Q: The target is a HEAT repeat domain-containing protein from Oscillospiraceae: MTEEIIERLEEYLGSEEFEYEAENCMEELDESGEGINAVLPLLRFLERHPMADISMTSAVVRYMEQFYGRGYENILMDSVRRRPTVHTVRMLGRLRNAAIDEGQDGEEFEDVLIDVLSSEAEDEIKDTVRELI

The starting binder is a nanobody: QVQLVESGGGLVQPGRSLRLSCAASGYTISGGVMAWYRQAPGKQRELVASILSPSSIYYADSVKGRFTISRDNGKNTVYLQMNSLKPEDTAVYYCNVRLEGYWGQGTQVTVSS

The predicted pose of the binder on its target:
């Protein structure tokens, strides 16, 4: 199920139909009951396409962000440590901002973002992080 | 300009029900993860329920089976049906768009004999 959905996302990536097909894919994933178990495979998909043109309002991003406060944070931080992308660093920035908005200090998320600047990440990804910090 | 306006709070006896509403303007609720939080005096704000879609709904263990989150996309409104209310449910309840930083002003729910 999740593997088949990832294959469809790969197939449509880069096309004008991607965001429409992503909505269909994520609806199927919601109905399947995979829940948070699909977050890691979706992040691995983003890691394989670190600068792909995927909207921050994409159904893919929204599916994962629904698990904020329920384990999403650690999975996302691990993904950024493993392989930063233009999308996942922005997702982590959103997570930091939401934590601060809820009365937390956001420091652990900020630290992961700062570490990207000294990593092997592409300049575009580092520039994205500089906009966020 | 995004506004979230909660209503429906009040003082009720244990075992009774209340229905909270959150009317949104400036934000289309079907495009995000809508949530209800609550905060009791001296405690941290806690997530009560969230909805991405009819197939993606979350409830905190403390309210599961008693509370129901729903939305009406036509009215751009999110609801929290609260049944079998307990004194422990006493709190200010907030509507929120997750990860967007939009919060309502809150509505007081008090469960007391």
């Amino acid at each position: 199920m999740t593997e088949e959905i990832i294959e469809r996302l790969e197939e449509y990536l880069g096309s004008e139909e991607f965001e429409y097909e992503a909505e269909n894919c994520m609806e199927e994933l919601d109905e399947s009951g995979e829940g948070i178990n699909a977050v890691l495979p979706l992040l691995r998909f983003l890691e394989r396409h670190p600068m792909a043109d995927i909207s921050m309002t994409s159904a893919v991003v929204r599916y994962m962000e629904q698990f904020y406060g329920r384990g999403y944070e650690n999975i996302l931080m691990d993904s950024v440590r493993r392989r930063p992308t233009v999308h996942t660093v922005r997702m982590l920035g959103r997570l930091r901002n939401a934590a601060i908005d809820e009365g937390q200090d956001g420091e652990e998320f900020e630290d992961v973002l700062i570490d990207v600047l000294s990593s092997e990440a592409e300049d575009e990804i580092k520039d994205t992080v500089r906009e966020l910090i | 300009q995004v506004q979230l306006v909660e209503s429906g709070g009040g003082l009720v006896q244990p075992g009774r029900s209340l229905r909270l509403s959150c009317a949104a303007s400036g934000y289309t609720i079907s495009g995000g993860v809508m949530a209800w939080y609550r905060q009791a005096p001296g405690k941290q704000r806690e997530l009560v329920a969230s909805i991405l879609s009819p197939s993606s709904i979350y409830y905190a263990d403390s309210v599961k089976g008693r509370f129901t989150i729903s939305r009406d996309n036509g009215k751009n409104t999110v609801y929290l049906q609260m049944n079998s209310l307990k004194p422990e449910d006493t709190a200010v309840y907030y509507c929120n768009v997750r990860l967007e930083g939009y919060w309502g002003q809150g509505t007081q729910v008090t469960v007391s004999s």

Where do they meet?

A: At a mostly helical site that includes the target's Asp30, Arg62, Gln66 and Arg94, plus Tyr68 and Arg70 in a loop. All structures and binding outcomes here are computed predictions, not measurements. Numbering is sequential along each chain, with no antibody scheme.

Q: The first step mutates the binder's glycine 31 to aspartate and serine 55 to threonine. Gly31 grazes target Arg62, and Ser55 rests against target Asp30. Is the predicted effect on affinity positive, negative or null?

A: About null, so the start remains the running best. Asp31 reaches target Thr57, while Thr55 only brushes Asp30.

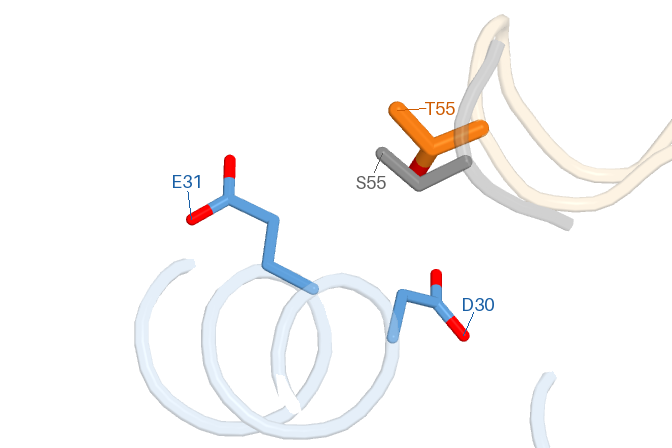
Serine 55 to threonine near target Asp30 and Glu31, with the old side chain gray, the new one orange and target residues blue. The close-ups each come from a single predicted structure, whose polar contacts are dashed; a bond that most other predictions lack is treated as absent in the text.

Q: Next come leucine 52 to phenylalanine and leucine 99 to glutamine. Leu52, in CDR2, touches target Arg62 and Gln66; Leu99, in CDR3, touches target Glu65, Tyr68, Arg94 and Leu95. Is this a gain-of-binding variant?

A: No, predicted binding falls sharply, and no reliable pose emerges. Polar glutamine may suit Leu99's partly hydrophobic surroundings poorly, but either mutation could be responsible.

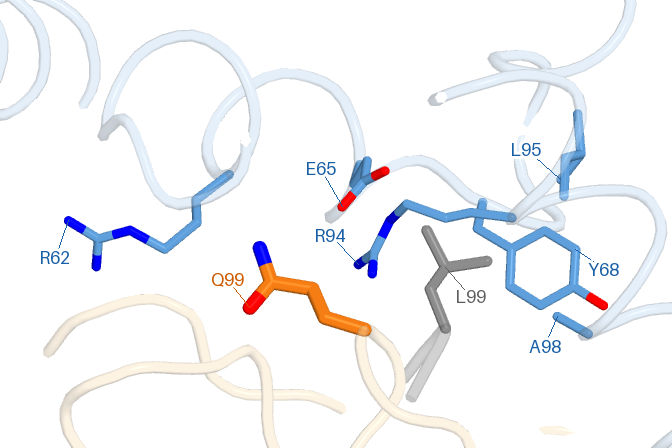
Leucine 99 to glutamine, overlaid on the earlier pose, near target Tyr68, Arg94 and Leu95.

Q: Does leucine 52 to isoleucine with serine 55 to threonine improve on those contacts with target Arg62, Gln66 and Asp30?

A: No, it is a large predicted regression, with no dependable placement. Thr55 is tolerated in the first step, so suspicion falls on isoleucine's different branching.

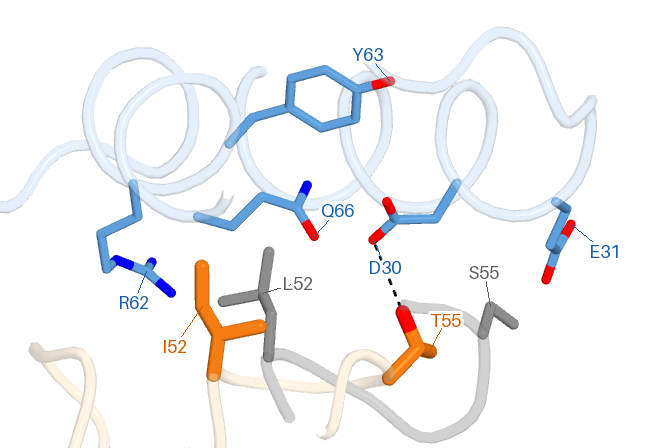
Leucine 52 to isoleucine and serine 55 to threonine, near target Asp30, Arg62 and Gln66.

Q: At the same positions, how do leucine 52 to serine and serine 55 to tyrosine change binding?

A: They severely erode predicted binding and leave the pose uncertain. Serine may supply too little packing surface, though its effect isn't isolated.

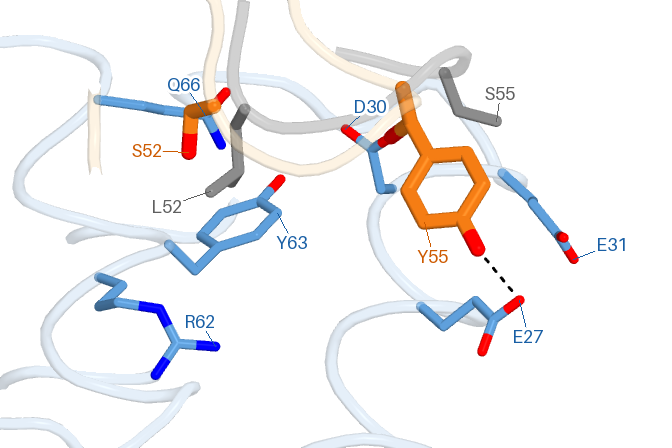
Leucine 52 to serine and serine 55 to tyrosine, near target Asp30, Arg62 and Gln66.

Q: And the effect of leucine 52 to glycine with serine 55 to arginine?

A: Strongly negative in the prediction. Glycine removes the side chain altogether, but there is no trustworthy pose to show the cause.

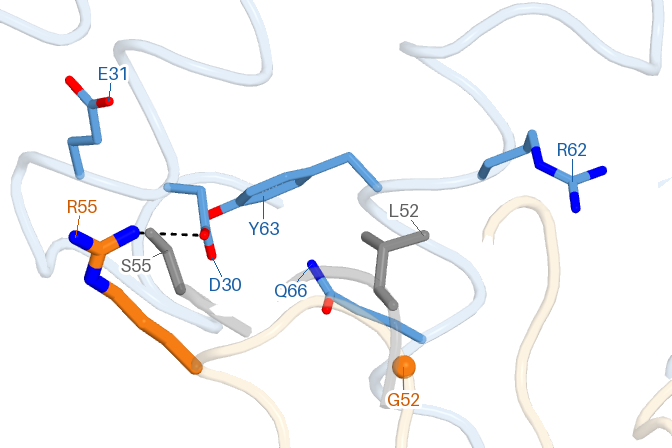
Leucine 52 to glycine and serine 55 to arginine, near target Asp30, Arg62 and Gln66.

Q: Now serine 55 to arginine comes with tyrosine 58 to glutamine. The old residues lie against target Asp30 and Arg70, respectively. Does this gain binding?

A: No, it is predicted to lose binding. Arg55 forms a salt bridge with Asp30, and Gln58 hydrogen-bonds to target Tyr68's backbone. However, binder Leu52 and Trp103 lose packing against target Arg62 and Glu102, which may outweigh both.

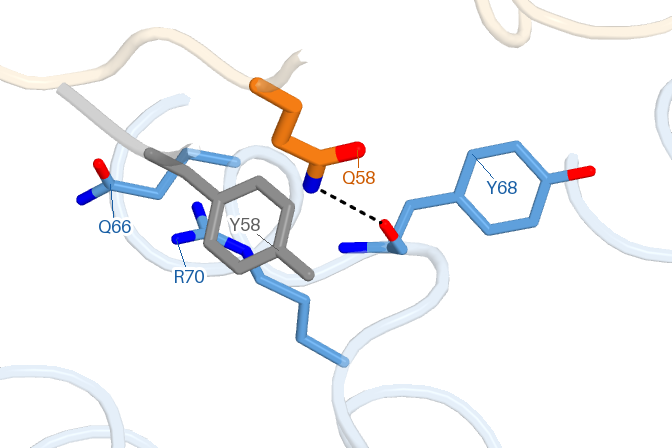
Tyrosine 58 to glutamine, near target Tyr68 and Arg70.

Q: Take serine 56 to asparagine and arginine 98 to isoleucine. Ser56 hydrogen-bonds to target Asp30; Arg98 leans on target Tyr68 and bonds to its backbone. Is this an improvement?

A: Yes, a predicted improvement, and both mutations enter the running best. Asn56 hydrogen-bonds to target Asp30 and Gln66, while Ile98 retains the Tyr68 packing. An amide bridging two partners, a hydrophobic neighbor for the ring, or both may help, even though binder Tyr37 loses its contacts with target Glu102.

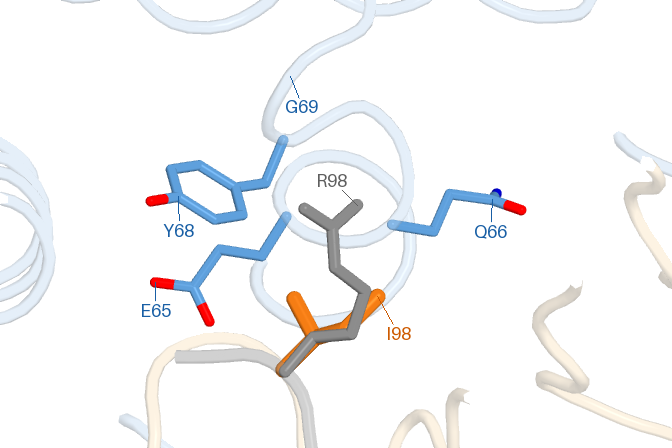
Arginine 98 to isoleucine, near target Glu65 and Tyr68.

Q: Binder Leu52 now only skims target Arg62, Tyr63 and Gln66. How does leucine 52 to tyrosine change binding?

A: It boosts predicted binding and is carried forward. Tyr52 fits against all three and target Asp30, suggesting that it fills space leucine leaves open. Binder Ser53 gains a hydrogen bond to Asp30 and binder Leu99 reaches target Tyr72, although binder Glu100 loses its salt bridge to target Arg94.

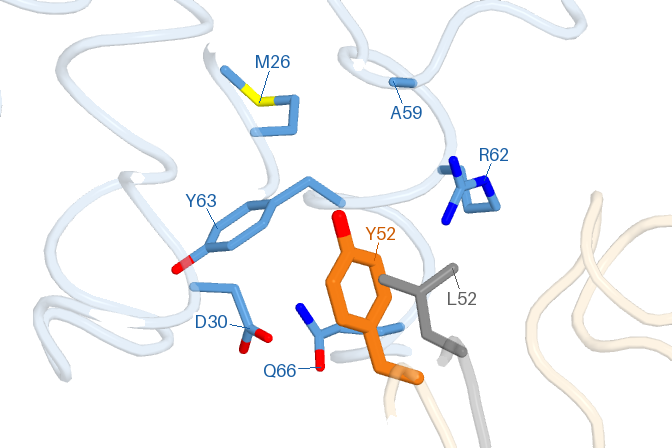
Leucine 52 to tyrosine, near target Asp30, Arg62, Tyr63 and Gln66.

Q: Binder Asn56 bonds to target Asp30 and Gln66. Is asparagine 56 to tyrosine positive, negative or null?

A: Predicted to be strongly negative. The ring contacts target Asp30, Gln66 and Phe67 but makes neither hydrogen bond. Bulk apparently cannot replace those bonds.

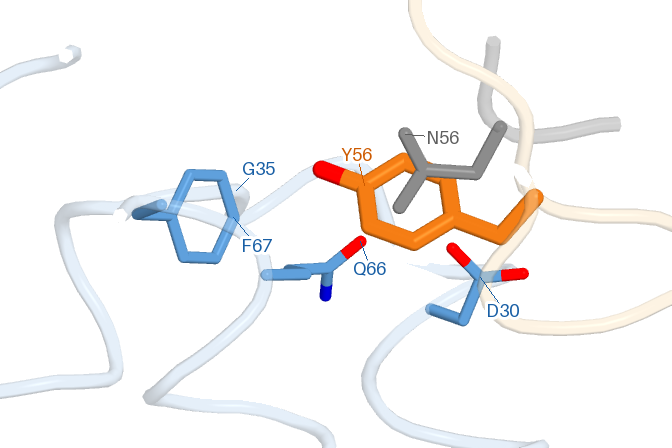
Asparagine 56 to tyrosine, near target Asp30, Gln66 and Phe67.

Q: Consider that same asparagine 56 to arginine, plus tyrosine 58 to aspartate, replacing the ring against target Arg70. Should this count as a gain?

A: No, predicted binding drops steeply, despite salt bridges from Arg56 to target Asp30 and from Asp58 to Arg70. The bond to target Gln66 disappears, as does packing by binder Val33 and Tyr52 against target Arg62. Charge pairing probably cannot repay the lost fit.

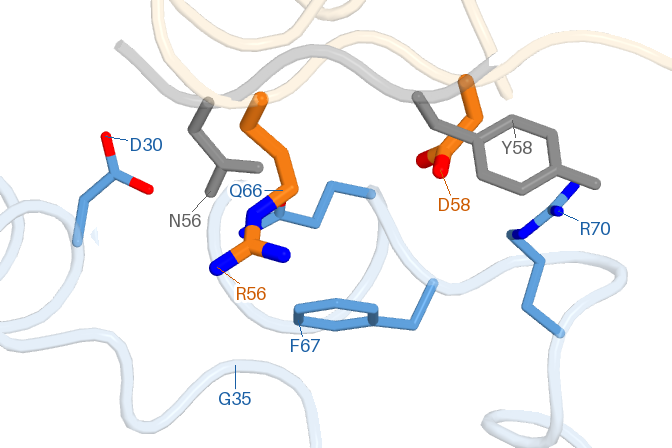
Asparagine 56 to arginine and tyrosine 58 to aspartate, near target Asp30, Gln66 and Arg70.

Q: Binder Ser55 now grazes target Asp30, and Ile98 sits against target Tyr68. Is serine 55 to arginine with isoleucine 98 to asparagine an improvement?

A: No, a large predicted regression. Arg55 touches target Glu31, and Asn98 trades Tyr68 packing for a hydrogen bond to target Glu65's backbone. Uncovering the ring may be costly, but packing against target Arg62 also suffers.

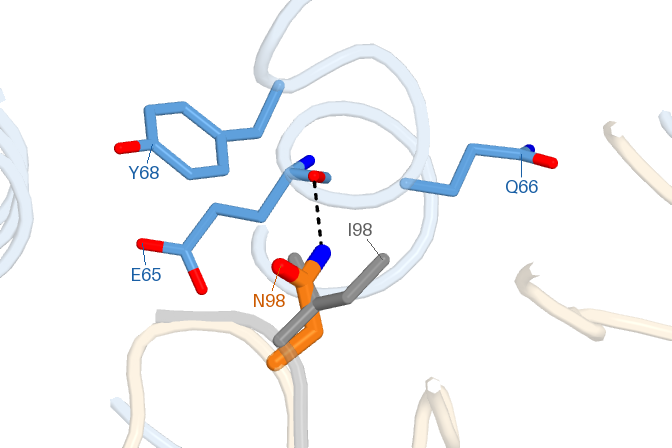
Isoleucine 98 to asparagine, near target Glu65 and Tyr68.

Q: What do valine 33 to tyrosine and tyrosine 58 to glutamate do? Val33, in CDR1, contacts target Arg62 and Gln66, and Tyr58 contacts target Arg70.

A: They erode predicted binding. Tyr33 bonds to Gln66's backbone and Glu58 pairs with Arg70, but binder Tyr52 and Ser53 lose their hold on target Asp30. The larger residue at 33 may displace CDR2.

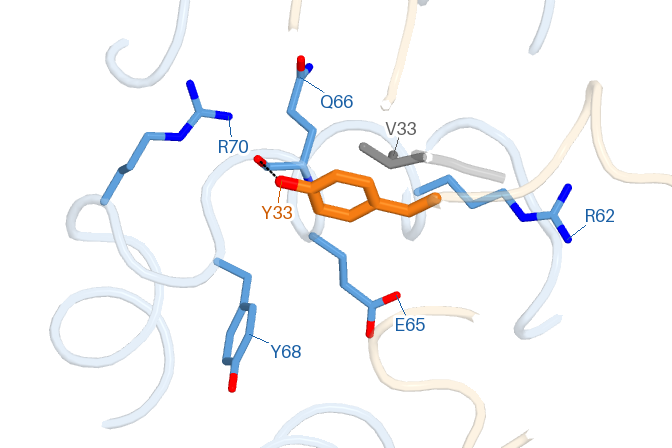
Valine 33 to tyrosine, near target Arg62, Glu65 and Gln66.

Q: What is the effect of serine 55 to arginine with isoleucine 57 to threonine? Ser55 hardly meets target Asp30, and Ile57 has no lasting target contact.

A: Positive in the prediction, so both join the running best. Neither new residue contacts the target steadily, and binder Asn56 loses packing against Asp30 while keeping its hydrogen bonds. The contacts don't explain this gain.

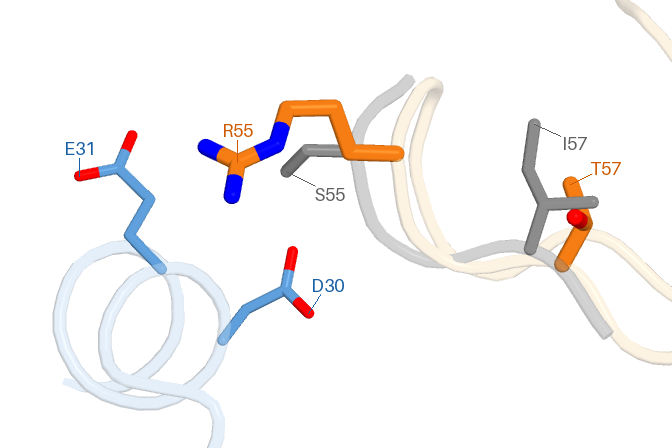
Serine 55 to arginine and isoleucine 57 to threonine, near target Asp30 and Glu31.

Q: On this background, does asparagine 56 to tyrosine gain binding? Asn56 still bridges target Asp30 and Gln66.

A: No, the predicted loss is again large. Tyr56 bonds to target Glu31, and binder Arg55 forms salt bridges with target Glu27 and Glu31. But Asn56's two bonds and binder Ser53's bond to Asp30 vanish, and that network seems to matter more.

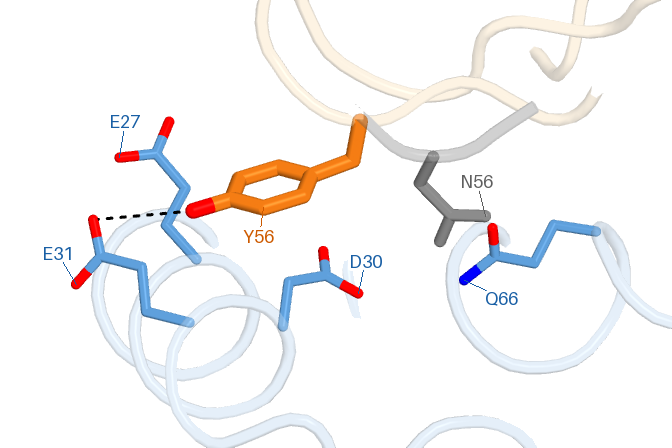
Asparagine 56 to tyrosine, near target Asp30, Glu31 and Gln66.

Q: Are glycine 32 to arginine and tyrosine 58 to phenylalanine an improvement? Gly32 brushes target Arg62, and Tyr58 rests on target Arg70.

A: No, a predicted regression. Phe58 keeps the Arg70 contact, but Arg32 puts a positive charge beside Arg62, which loses its packing with binder Tyr52. Repulsion is plausible, though the missing hydroxyl could contribute.

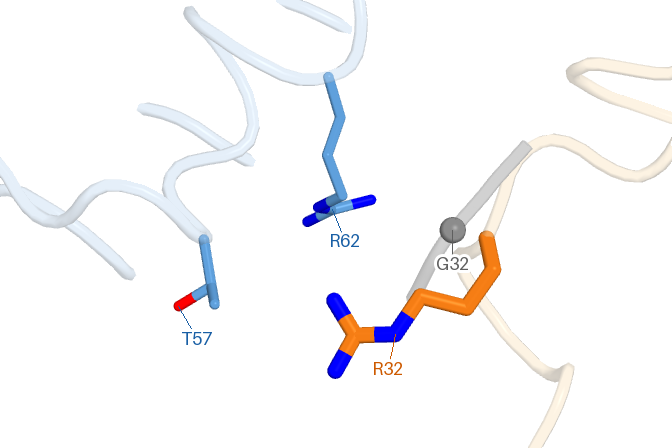
Glycine 32 to arginine, near target Thr57 and Arg62.

Q: How do tyrosine 52 to histidine and leucine 99 to valine change binding? Tyr52 touches target Asp30, Arg62, Tyr63 and Gln66; Leu99 touches target Glu65, Tyr68, Tyr72, Arg94 and Leu95.

A: They greatly weaken predicted binding. His52 makes hydrogen bonds to Asp30, Gln66 and Arg62 but misses Tyr63, and Val99 misses Tyr72. Both may be too small. Binder Ser53 and Asn56 also lose bonds to Asp30 and Gln66, respectively.

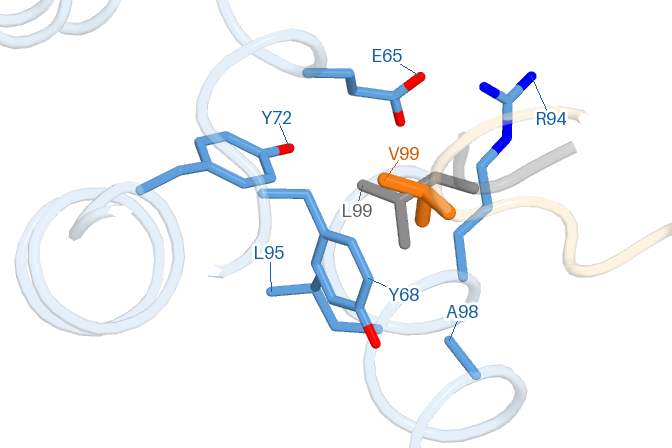
Leucine 99 to valine, near target Tyr68, Tyr72 and Leu95.

Q: Suppose that same tyrosine 52 goes to leucine, and arginine 55, which has no steady partner, to asparagine. Positive, negative or null?

A: Strongly negative for predicted affinity. Leu52 keeps only target Arg62, and Asn55 scarcely reaches target Asp30. The contacts that binder Ser53 and Leu99 gain alongside Tyr52 disappear too, pointing to the ring's removal as the likelier cause.

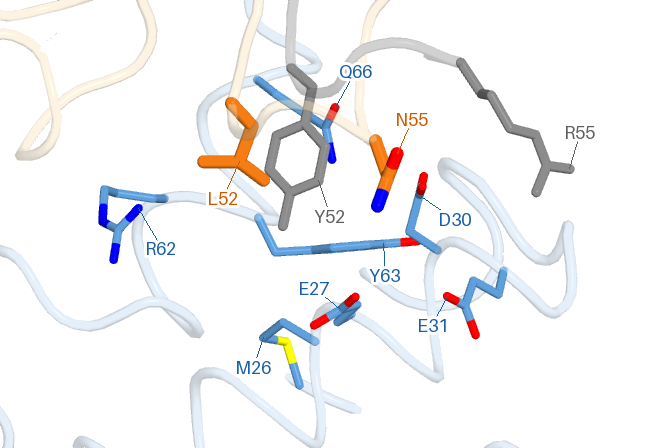
Tyrosine 52 to leucine and arginine 55 to asparagine, near target Asp30, Arg62 and Tyr63.

Q: Is isoleucine 98 to methionine with leucine 99 to tryptophan a gain-of-binding variant? Both old residues touch target Tyr68, and Leu99 extends to target Tyr72 and Leu95.

A: No, it is expected to bind far less well. Met98 keeps Tyr68, while Trp99 bonds to target Glu65 but loses Tyr72 and Leu95. Binder Tyr52 and Ser53 also lose contacts with target Asp30, so the bulky indole may shift the whole interface.

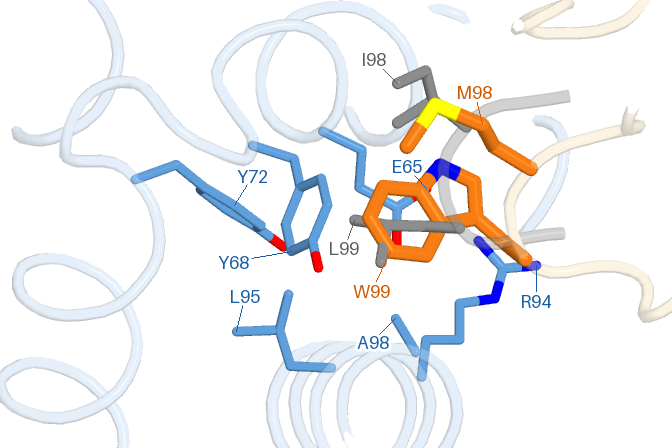
Isoleucine 98 to methionine and leucine 99 to tryptophan, near target Glu65, Tyr68 and Tyr72.

Q: Which design is best overall?

A: The one combining leucine 52 to tyrosine, serine 55 to arginine, serine 56 to asparagine, isoleucine 57 to threonine and arginine 98 to isoleucine. It is predicted to bind far better than the start, with a confidently modeled interface: QVQLVESGGGLVQPGRSLRLSCAASGYTISGGVMAWYRQAPGKQRELVASIYSPRNTYYADSVKGRFTISRDNGKNTVYLQMNSLKPEDTAVYYCNVILEGYWGQGTQVTVSS

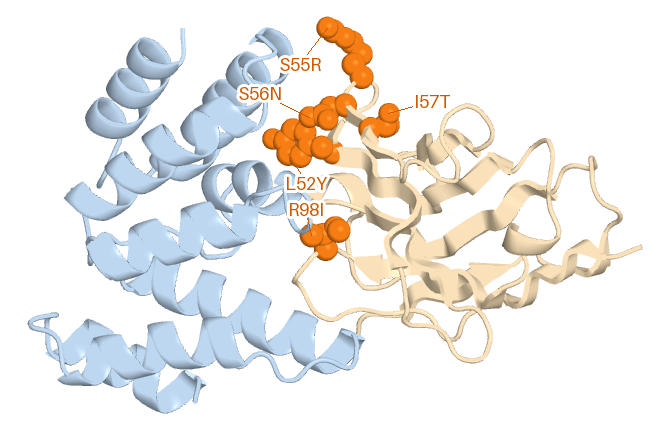
The final complex, with the target pale blue, the binder pale orange and side chains that differ from the start as orange spheres.

Q: What does this target want from a binder?

A: In CDR2, the predictions favor tyrosine at 52, spanning target Asp30, Arg62, Tyr63 and Gln66, with small polar neighbors: Ser53 bonding to Asp30, and Asn56 bridging Asp30 and Gln66. Single mutations support the choices at 52 and 56.

In CDR3, they favor medium-sized aliphatic side chains: Ile98 against target Tyr68, and Leu99 among target Tyr68, Tyr72 and Leu95. That evidence comes from paired mutations. Binder Val33 and Tyr58 add packing against target Gln66 and Arg70, and binder Gly31's backbone bonds to target Arg62. The binder's Arg55 and Thr57 are favored together, for unclear reasons.

The predictions disfavor variants with smaller residues at 52, bulky ones at 33 or 56, polar replacements for Ile98 or Leu99, a resized side chain at 99, or positive charge beside target Arg62. Added salt bridges bring no predicted gain when the existing packing and hydrogen bonds are lost along the way.